# Reshaping a nanobody against a Sphingomonas DUF3617 protein

The starting design was a nanobody (VHH) with a long, hydrophobic CDR3, and it had no well-defined position on its target, a DUF3617 domain-containing protein from an unclassified Sphingomonas. All structures and binding changes here were computed from predicted interfaces, and none was measured.

Target sequence: MAMGMRAFAAWFVPAAMLAAGAAQAGPIQPGLWEITSRVETISIPNAPPAVAQAMRGRPTSIRSCVTPDQAQQGPREMMKGDKSCTVTRYRMVGGAFDSEITCKRPTGTMTASSSGRYTPTSFTARSQTKATGQMAMAMTATLSGKRVGPCK

Starting nanobody: QVQLVESGGGLVQAGGSLRLSCAASRREMPIFEGAWFRQAPGKEREFVAKIFGFVGYTTYGDSVKGRFTISRDNAEYLVYLQMDSLKPEDTAVYYCAAPVLGPFIFFSIFLEYWGQGTQVTVSS

Folding the sequences together gives this model.
């Protein structure tokens, strides 16, 4: 039995298979983020001034998972499940961001805004929150965040 | 999504007591500040009580002052409403509300969240 020794080139299927499925990179990297905020000013009209004073300067931290869609599409995707809130302003370009949301609550209207700077793995911001009604308050805070790893 | 969950409602005789509790659906998001509201059929929602987190300062609606006590459990991150000397007029759906730091990472802000409510019925 003689073996055929002639191998000939076949047209290759283009290797376009593949990276094409990847989501386009957003301004920040998806993953687990640690966010720390610190109250700079606060006013609570329905409470003694000592309550507001005790809250100033206190840092709080949370960890939050940022999905690829949230990293790419921003606050509209992040607020997708909360029909009481509307994103009224959002810009995130050139290492700077600015956003504002308004939420209608049974106790009144809450408006929150935030602006600052970002990199793919970090951000800093200042935020302002004003709520009316029974849970009325006005607050400014500074924030920082950094990516600390993949989501669980 | 974060949800607040009320529990402890039910049927009780006038003069009796109930204790309501409120928790976030995710325990890693503690509640430091909370409020209770109630709504009877055909009426507007009424403020019941509020506790301001760090210092534990409390305020009450006039109709419940002296009978109801709001408190919190720092170890379990829970907010409670102890209701004593209950009256038929206290019959309502009771809702908790709390500011929770939302999952909005670019713009960490406090968002006010509400529970779905728990029924309290006080019979004569």
């Amino acid at each position: 039995m003689a073996m055929g020794m002639r191998a000939f080139a076949a047209w290759f299927v283009p290797a376009a298979m593949l990276a094409a499925g990847a989501a386009q990179a957003g301004p920040i990297q998806p993953g687990l983020w640690e966010i720390t905020s610190r109250v700079e000013t606060i006013s609570i009209p329905n409470a003694p001034p000592a309550v507001a004073q005790a809250m100033r300067g206190r840092p709080t931290s949370i960890r939050s998972c940022v999905t690829p869609d949230q990293a790419q599409q921003g606050p509209r995707e992040m607020m997708k499940g909360d029909k009481s809130c509307t994103v009224t302003r959002y810009r995130m370009v050139g290492g700077a961001f600015d956003s504002e949301i308004t939420c209608k609550r049974p106790t009144g209207t809450m408006t929150a805004s935030s602006s600052g700077r970002y990199t793919p793995t970090s951000f800093t911001a200042r935020s302002q929150t004003k709520a009316t009604g029974q849970m009325a308050m006005a607050m400014t805070a500074t924030l920082s965040g950094k990516r600390v790893g993949p989501c669980k | 999504q974060v949800q607040l969950v009320e529990s402890g409602g039910g049927l009780v005789q006038a003069g009796g007591s109930l204790r309501l509790s409120c928790a976030a659906s995710r325990r890693e998001m503690p509640i430091f500040e909370g409020a209770w509201f109630r709504q009877a059929p055909g009426k507007e929602r009424e403020f019941v009580a509020k506790i301001f987190g760090f210092v534990g300062y409390t305020t009450y609606g006039d109709s419940v002052k002296g009978r109801f006590t709001i408190s919190r459990d720092n170890a379990e991150y829970l907010v409670y409403l102890q209701m004593d000397s209950l009256k038929p007029e206290d019959t309502a759906v009771y809702y908790c509300a709390a500011p929770v730091l939302g999952p909005f990472i670019f713009f960490s802000i406090f968002l006010e969240y509400w529970g779905q409510g728990t029924q309290v019925t006080v019979s004569s």

Residues are numbered sequentially along each chain, without an antibody numbering scheme. Each mutant was made from, and compared with, the current lead, the best design up to that point.

## 1. V55I and I109T

V55I in CDR2 and I109T in CDR3 left predicted binding about the same. One added a methylene and the other introduced a hydroxyl, but neither parent nor mutant could be placed reliably on the target, so there were no contacts to interpret. The starting design remained the current lead.

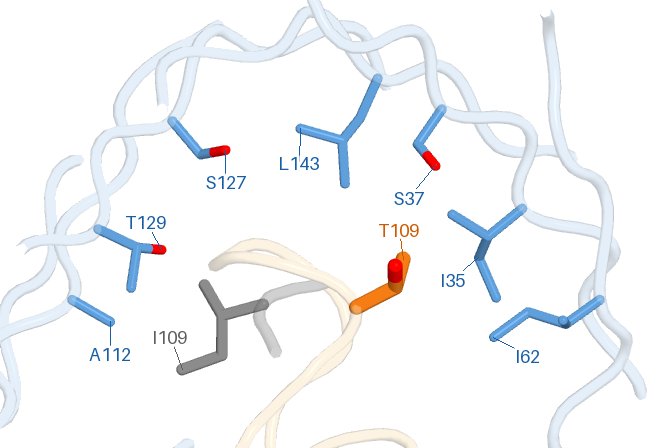
I109T near target I35, S37 and L143, with the old side chain in gray, the new one in orange and target residues in blue. Throughout, dashed lines are the polar contacts of just the one model drawn; some don't hold up in repeat predictions, and the text doesn't count them.

## 2. P99L and G102A

Together, the CDR3 mutations P99L and G102A were predicted to boost binding greatly. The nanobody now took up a defined position, with L99 against target M135, while A102 made no lasting contact.

Leucine is a good nonpolar partner for methionine. Replacing a proline and a glycine also changes the backbone shapes a loop can adopt, so the gain may have come from reorganizing CDR3, and neither mutation can be credited alone. Both were carried forward.

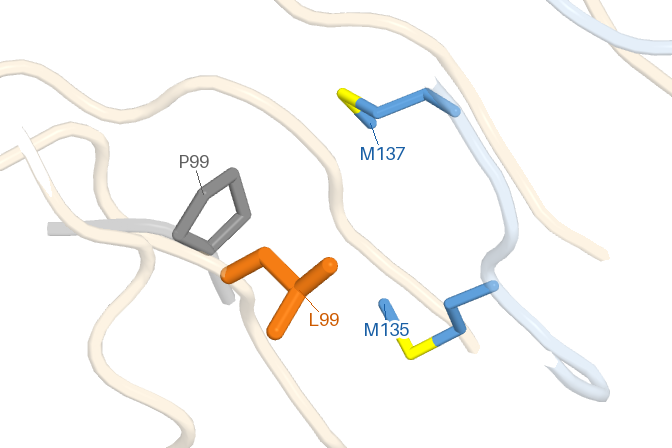
P99L beside target M135 and M137.

## 3. Y57L and E112L

With Y57L in CDR2 and E112L in CDR3, predicted binding was far weaker. In the current lead, Y57 hydrogen-bonded to the backbone of target N46 and lay against target A47, P48 and V51. Binder E112 rested on target R105 and hydrogen-bonded to target T107. A leucine side chain can make neither bond, which may explain why the mutant had no dependable placement. It was dropped.

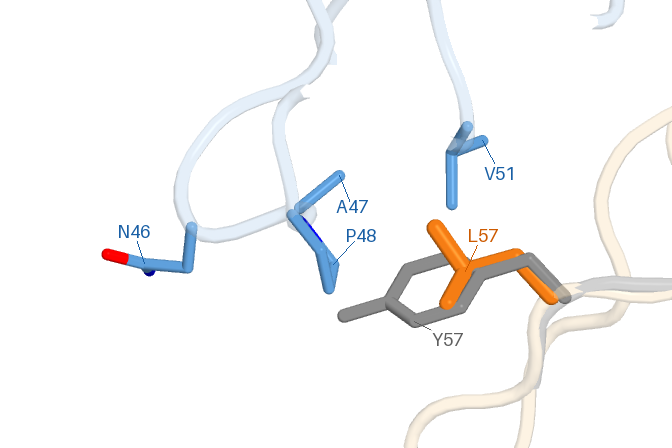
Y57L, overlaid on the current lead's pose, with target N46, A47, P48 and V51.

## 4. F54A

The single CDR2 mutation F54A made little difference to predicted affinity. The phenyl ring had lain against target R58, whereas alanine only grazed target M55 and R58. Aromatic rings can pair well with arginine, but this one apparently contributed little. The current lead kept F54.

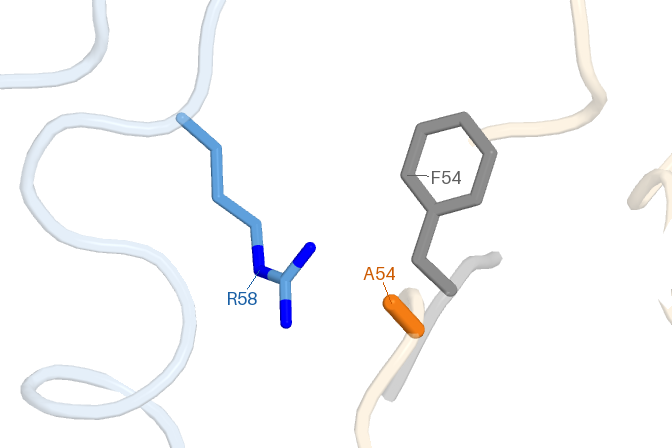
F54A next to target R58.

## 5. Y57L and F106L

Pairing Y57L with the CDR3 mutation F106L was predicted to diminish binding. L57 still met target P48 and V51 but lost A47 and the hydrogen bond to N46. Binder F106 had occupied a hydrophobic pocket formed by target I28, M92, F97, Y118 and F123. Leucine kept the backbone hydrogen bond to target S114 but no longer reached I28 or Y118.

Either loss could have mattered, and neither mutation was kept. Since Y57L allowed a defined pose here, E112L probably contributed to the collapse of mutant 3.

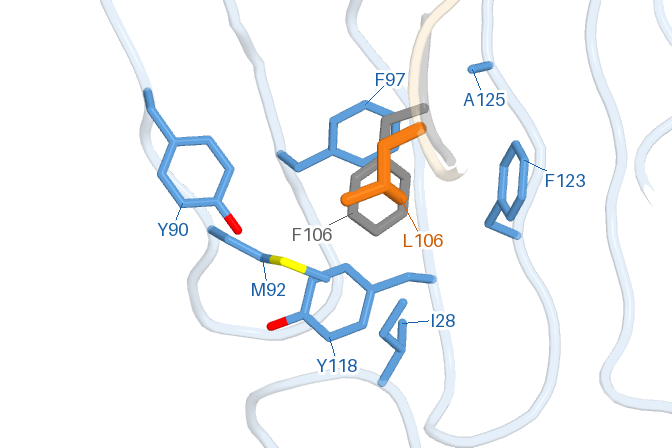
F106L among target I28, M92, F97, Y118 and F123.

## 6. K50H and F110Q

Predicted affinity was much lower with K50H in CDR2 and F110Q in CDR3. K50 had donated a hydrogen bond to the backbone of target Q134, and F110 had nestled among target M110, T129, A131 and M137. Histidine has less reach than lysine, and glutamine is a poor match for a methionine-rich surface. Either could have unsettled the complex, which lost its defined arrangement. The current lead stood.

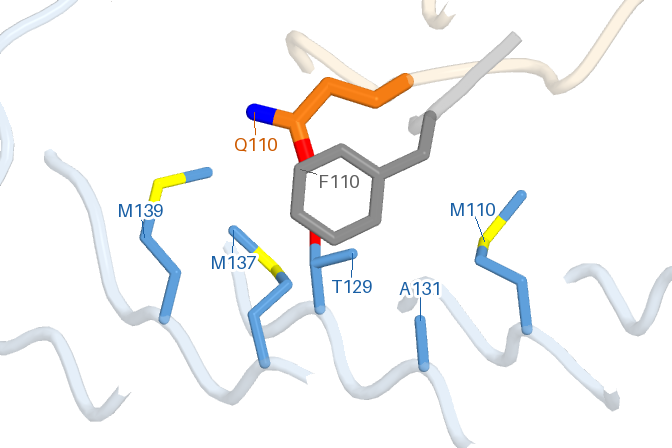
F110Q with target M110, T129, A131, M137 and M139.

## 7. V55I and I105V

V55I, this time with I105V in CDR3, left predicted binding essentially unchanged. At binder position 55, contact slid along a target helix from A54 and M55 to V51 and A54. In CDR3, valine retained target I28, W33 and F123 but gave up I35, V66 and M78. That hydrophobic cluster seemed to tolerate a smaller branched residue, although the mutations might have offset each other. Neither was retained.

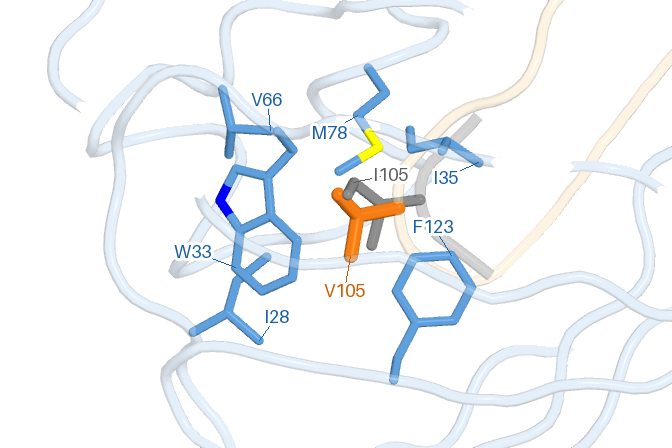
I105V among target I28, W33, I35, V66, M78 and F123.

## 8. F52I and F54S

Changing two CDR2 aromatics, through F52I and F54S, gave about the same predicted affinity. I52 stayed on target I44 and exchanged target M137 for M55, while S54 replaced ring packing with a hydrogen bond to target R58. Each new residue had a chemically reasonable partner, suggesting that this patch did not require aromatic rings. The current lead was unchanged.

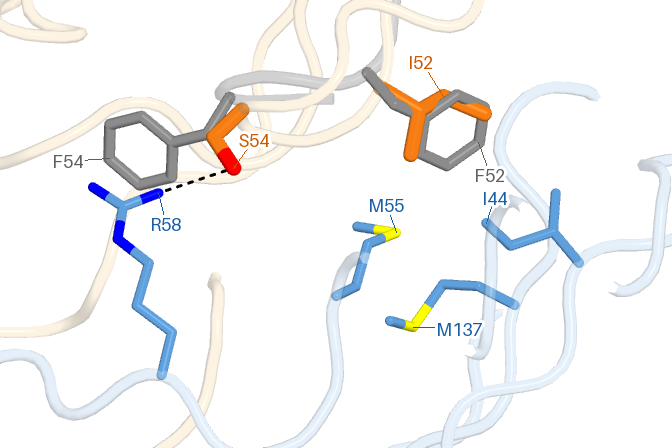
F52I and F54S with target I44, M55, R58 and M137.

## 9. F104L and F106Y

Predicted binding was weaker after F104L and F106Y in CDR3. L104 held on to target M78 and traded M79 for P75. Y106 hydrogen-bonded to the backbone of target A71, but lost the target aromatics F97, Y118 and F123 and the backbone bond to S114.

The whole nanobody shifted, and its CDR1 lost contacts with target I42, M135 and M137. The added hydroxyl may have drawn the ring out of its nonpolar pocket, though F104L could share the blame. The mutant was set aside.

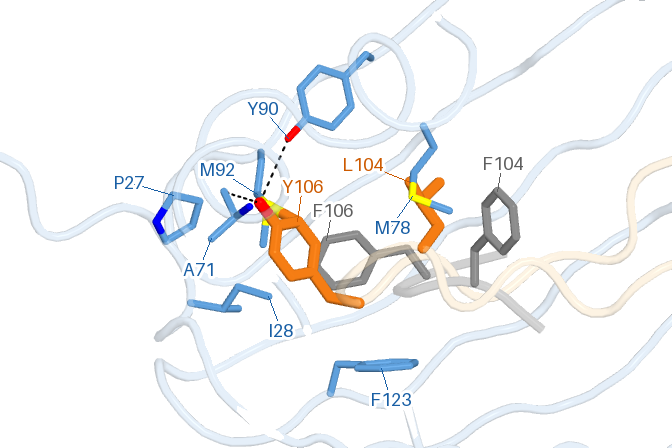
F106Y and F104L with target I28, A71, M78, M92 and F123.

## 10. F106M

On its own, F106M was predicted to boost binding. Methionine sat against target M92, F97 and F123, without phenylalanine's contacts to I28 and Y118 or its backbone bond to S114. Elsewhere, binder E76 gained a salt bridge to target R58, and binder F32 and L101 reached target V39 and S37, respectively, while some packing on target M55 and M137 disappeared.

The local contacts do not explain the gain. Perhaps a flexible hydrophobic side chain let the rest of the interface settle more comfortably. F106M joined P99L and G102A in the current lead.

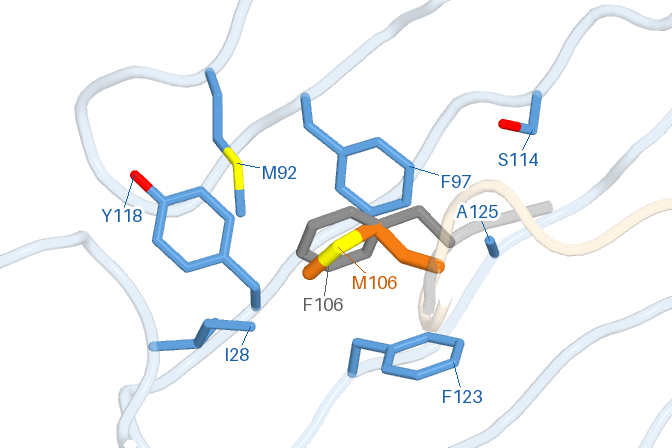
F106M among target I28, M92, F97, S114, Y118 and F123.

## 11. A97G and E112D

A97G and E112D, at opposite ends of CDR3, lowered predicted affinity. Glycine lost alanine's faint contact with target M135. Aspartate formed a salt bridge with target R105 and kept a hydrogen bond to T107, but lost the backbone-mediated bonds to both, along with packing on M135.

The shorter acid may have fitted less well despite the charge pairing, or glycine may have loosened the base of the loop. The salt bridge from binder E76 also disappeared. Neither mutation was kept.

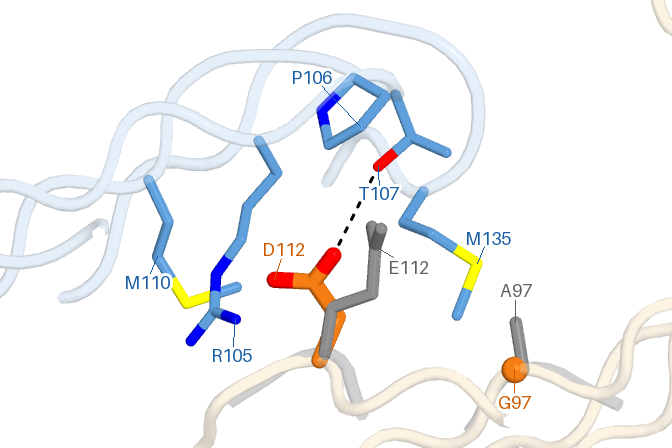
E112D and A97G with target R105, T107 and M135.

## 12. Y57I and S108W

Y57I, combined with S108W in CDR3, was predicted to diminish binding sharply, and no reliable complex emerged. Isoleucine could not reproduce the tyrosine's hydrogen bond to target N46. Binder S108 had only brushed target I35 and L143, but light contact need not mean there is room for tryptophan. Crowding and the loss of tyrosine were both plausible causes, and the mutant was discarded.

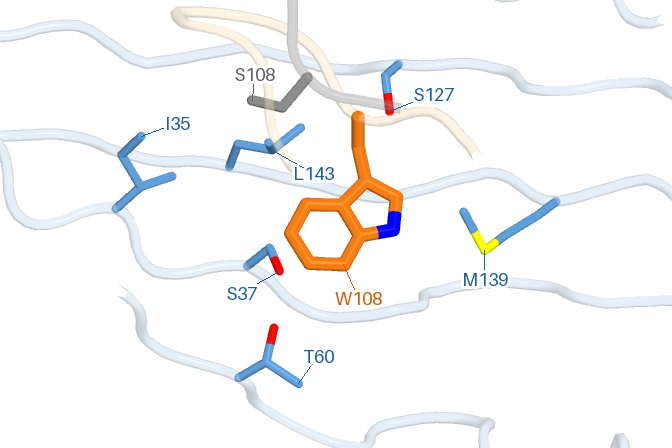
S108W near target I35, S37, S127 and L143.

## 13. R26W and F110S

With R26W in CDR1 and F110S in CDR3, predicted binding was much weaker. R26 had been peripheral, just reaching target R63 and S64, and tryptophan found no stable partner. F110, which in this lead lay against target S37, T60 and M139, gave way to a serine that only skimmed target M110, T129 and M139. Binder F32 and L99 lost packing too.

Removing the phenyl ring seemed the likelier cause, although it was not tested alone. The current lead stayed.

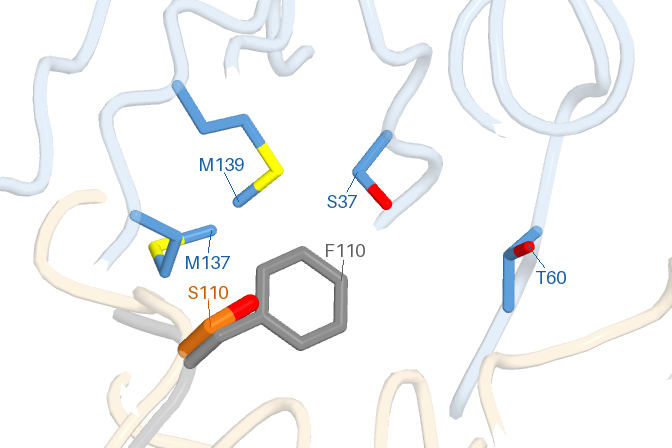
F110S with target S37, T60, M137 and M139.

## 14. F54A

F54A, now in the background containing M106, again left predicted affinity about level. Here the ring had covered target A54, M55 and R58, and alanine retained only R58. Even this broader contact appeared dispensable, a reminder that touching the target need not stabilize the complex. The mutation was not carried forward.

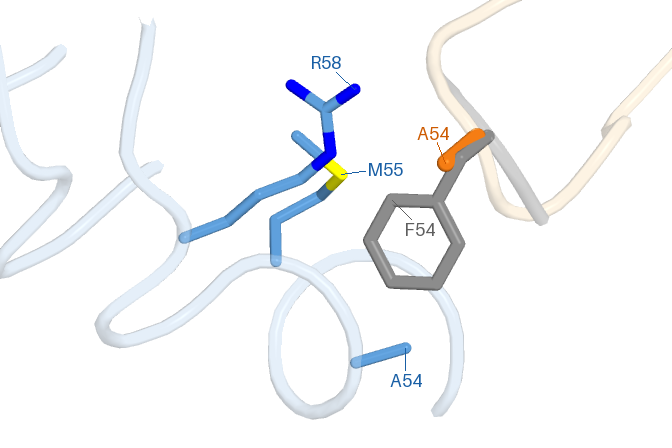
F54A beside target A54, M55 and R58.

## 15. P103I and F107I

Predicted binding was stronger with P103I and F107I in CDR3. Proline had hardly reached target I62 and S64, whereas I103 lay across target strand residues I35, S37, T60 and I62. Binder position 107 left target P75, M78, Y90 and F97, kept S99, and picked up I101, A112, S113 and S114.

Branched aliphatic side chains plausibly fitted these strand surfaces better, though their contributions could not be separated. Binder F32 and F52 also regained target M137, while binder K50 lost its bond to target Q134, suggesting that bond was not essential. This mutant became the current lead.

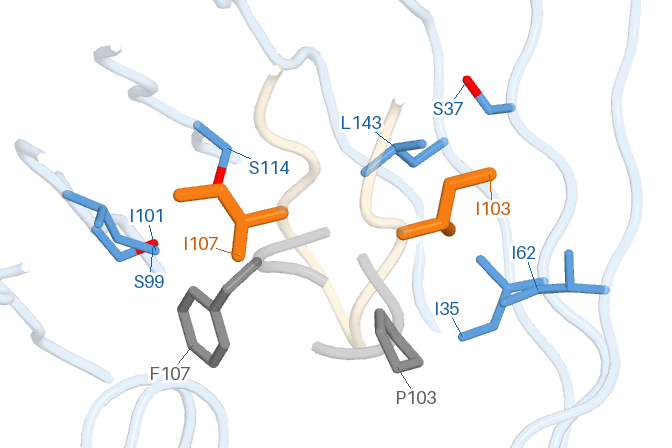
F107I and P103I with target I35, S37, I62, S99, I101 and S114.

## 16. Y57R and F110Y

Y57R with F110Y gave far lower predicted affinity. In the current lead, Y57 rested on target P48 and V51, and F110 fitted against target T129, K130, M137, A138 and M139. The mutations brought a charge to the first site and a hydroxyl to the second, either of which could have disrupted nonpolar packing. The mutant had no trustworthy pose to distinguish these possibilities, and it was dropped.

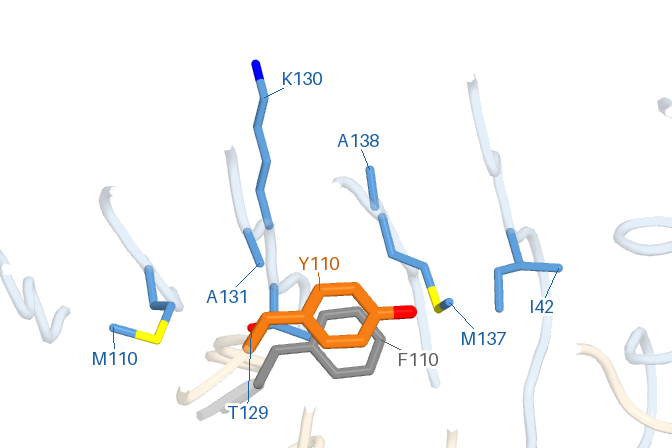
F110Y, overlaid on the current lead's pose, with target T129, K130, M137 and A138.

## 17. F54I and F110R

The combination of F54I and F110R was predicted to diminish binding severely. I54 kept target R58 but lost M55. R110 preserved the backbone hydrogen bond to target T129 and still lay along M137 and M139, but lost K130 and A138.

Because binder position 54 had tolerated alanine and serine, the more likely problem was arginine's charge among the target methionines. Neither mutation was adopted.

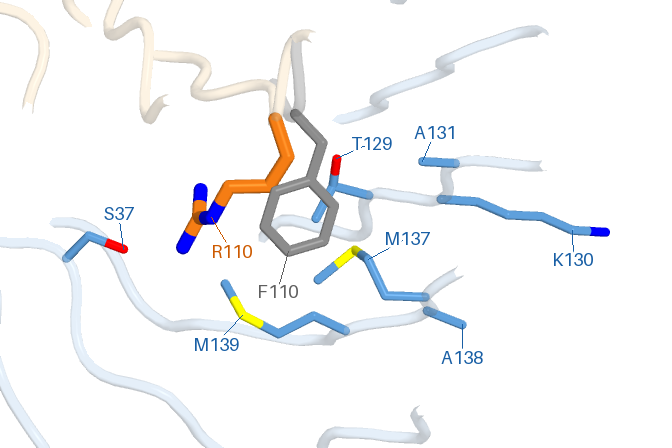
F110R with target T129, K130, M137, A138 and M139.

## The final design

The best design was mutant 15, carrying P99L, G102A, P103I, F106M and F107I. Its predicted binding was far stronger than that of the starting nanobody, and its modelled interface was well defined.

Final nanobody: QVQLVESGGGLVQAGGSLRLSCAASRREMPIFEGAWFRQAPGKEREFVAKIFGFVGYTTYGDSVKGRFTISRDNAEYLVYLQMDSLKPEDTAVYYCAALVLAIFIMISIFLEYWGQGTQVTVSS

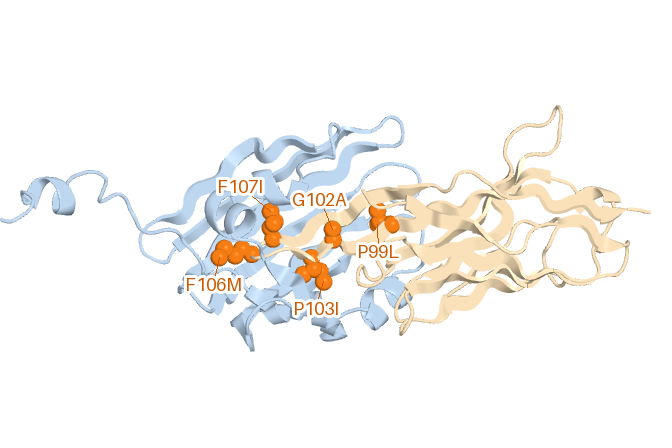
The final complex, with the target in pale blue, the nanobody in pale orange and side chains that differ from the start as orange spheres.

## What this target wants from a binder

The predictions favored a hydrophobic CDR3 spread across the target's strands. Binder L99 met target M135 and M137, I103 and I107 covered strand surfaces, F104 lay on target M78 and M79, and I105 reached the cluster around target W33. In the pocket lined by target M92, F97 and F123, methionine was preferred to phenylalanine at binder position 106, the only gain traced to a single mutation. Mutants with leucine or tyrosine there fared worse. Backbone hydrogen bonds from binder positions 106, 108, 110 and 112 accompanied this packing.

The predictions also favored keeping the binder's nonpolar F110 ring near target M137 and M139, its Y57 on target P48 and V51, and its full-length glutamate E112 by target R105 and T107. Every mutant that replaced one of these had weaker predicted binding, though each carried a second mutation. Binder position 54 was permissive, and 52 and 55 appeared to accept other hydrophobic residues.

The changes to avoid, on this paired evidence, were polar or charged side chains at binder position 110, a hydroxyl-bearing ring at 106, a bulky residue at 108, and the loss of Y57 or E112.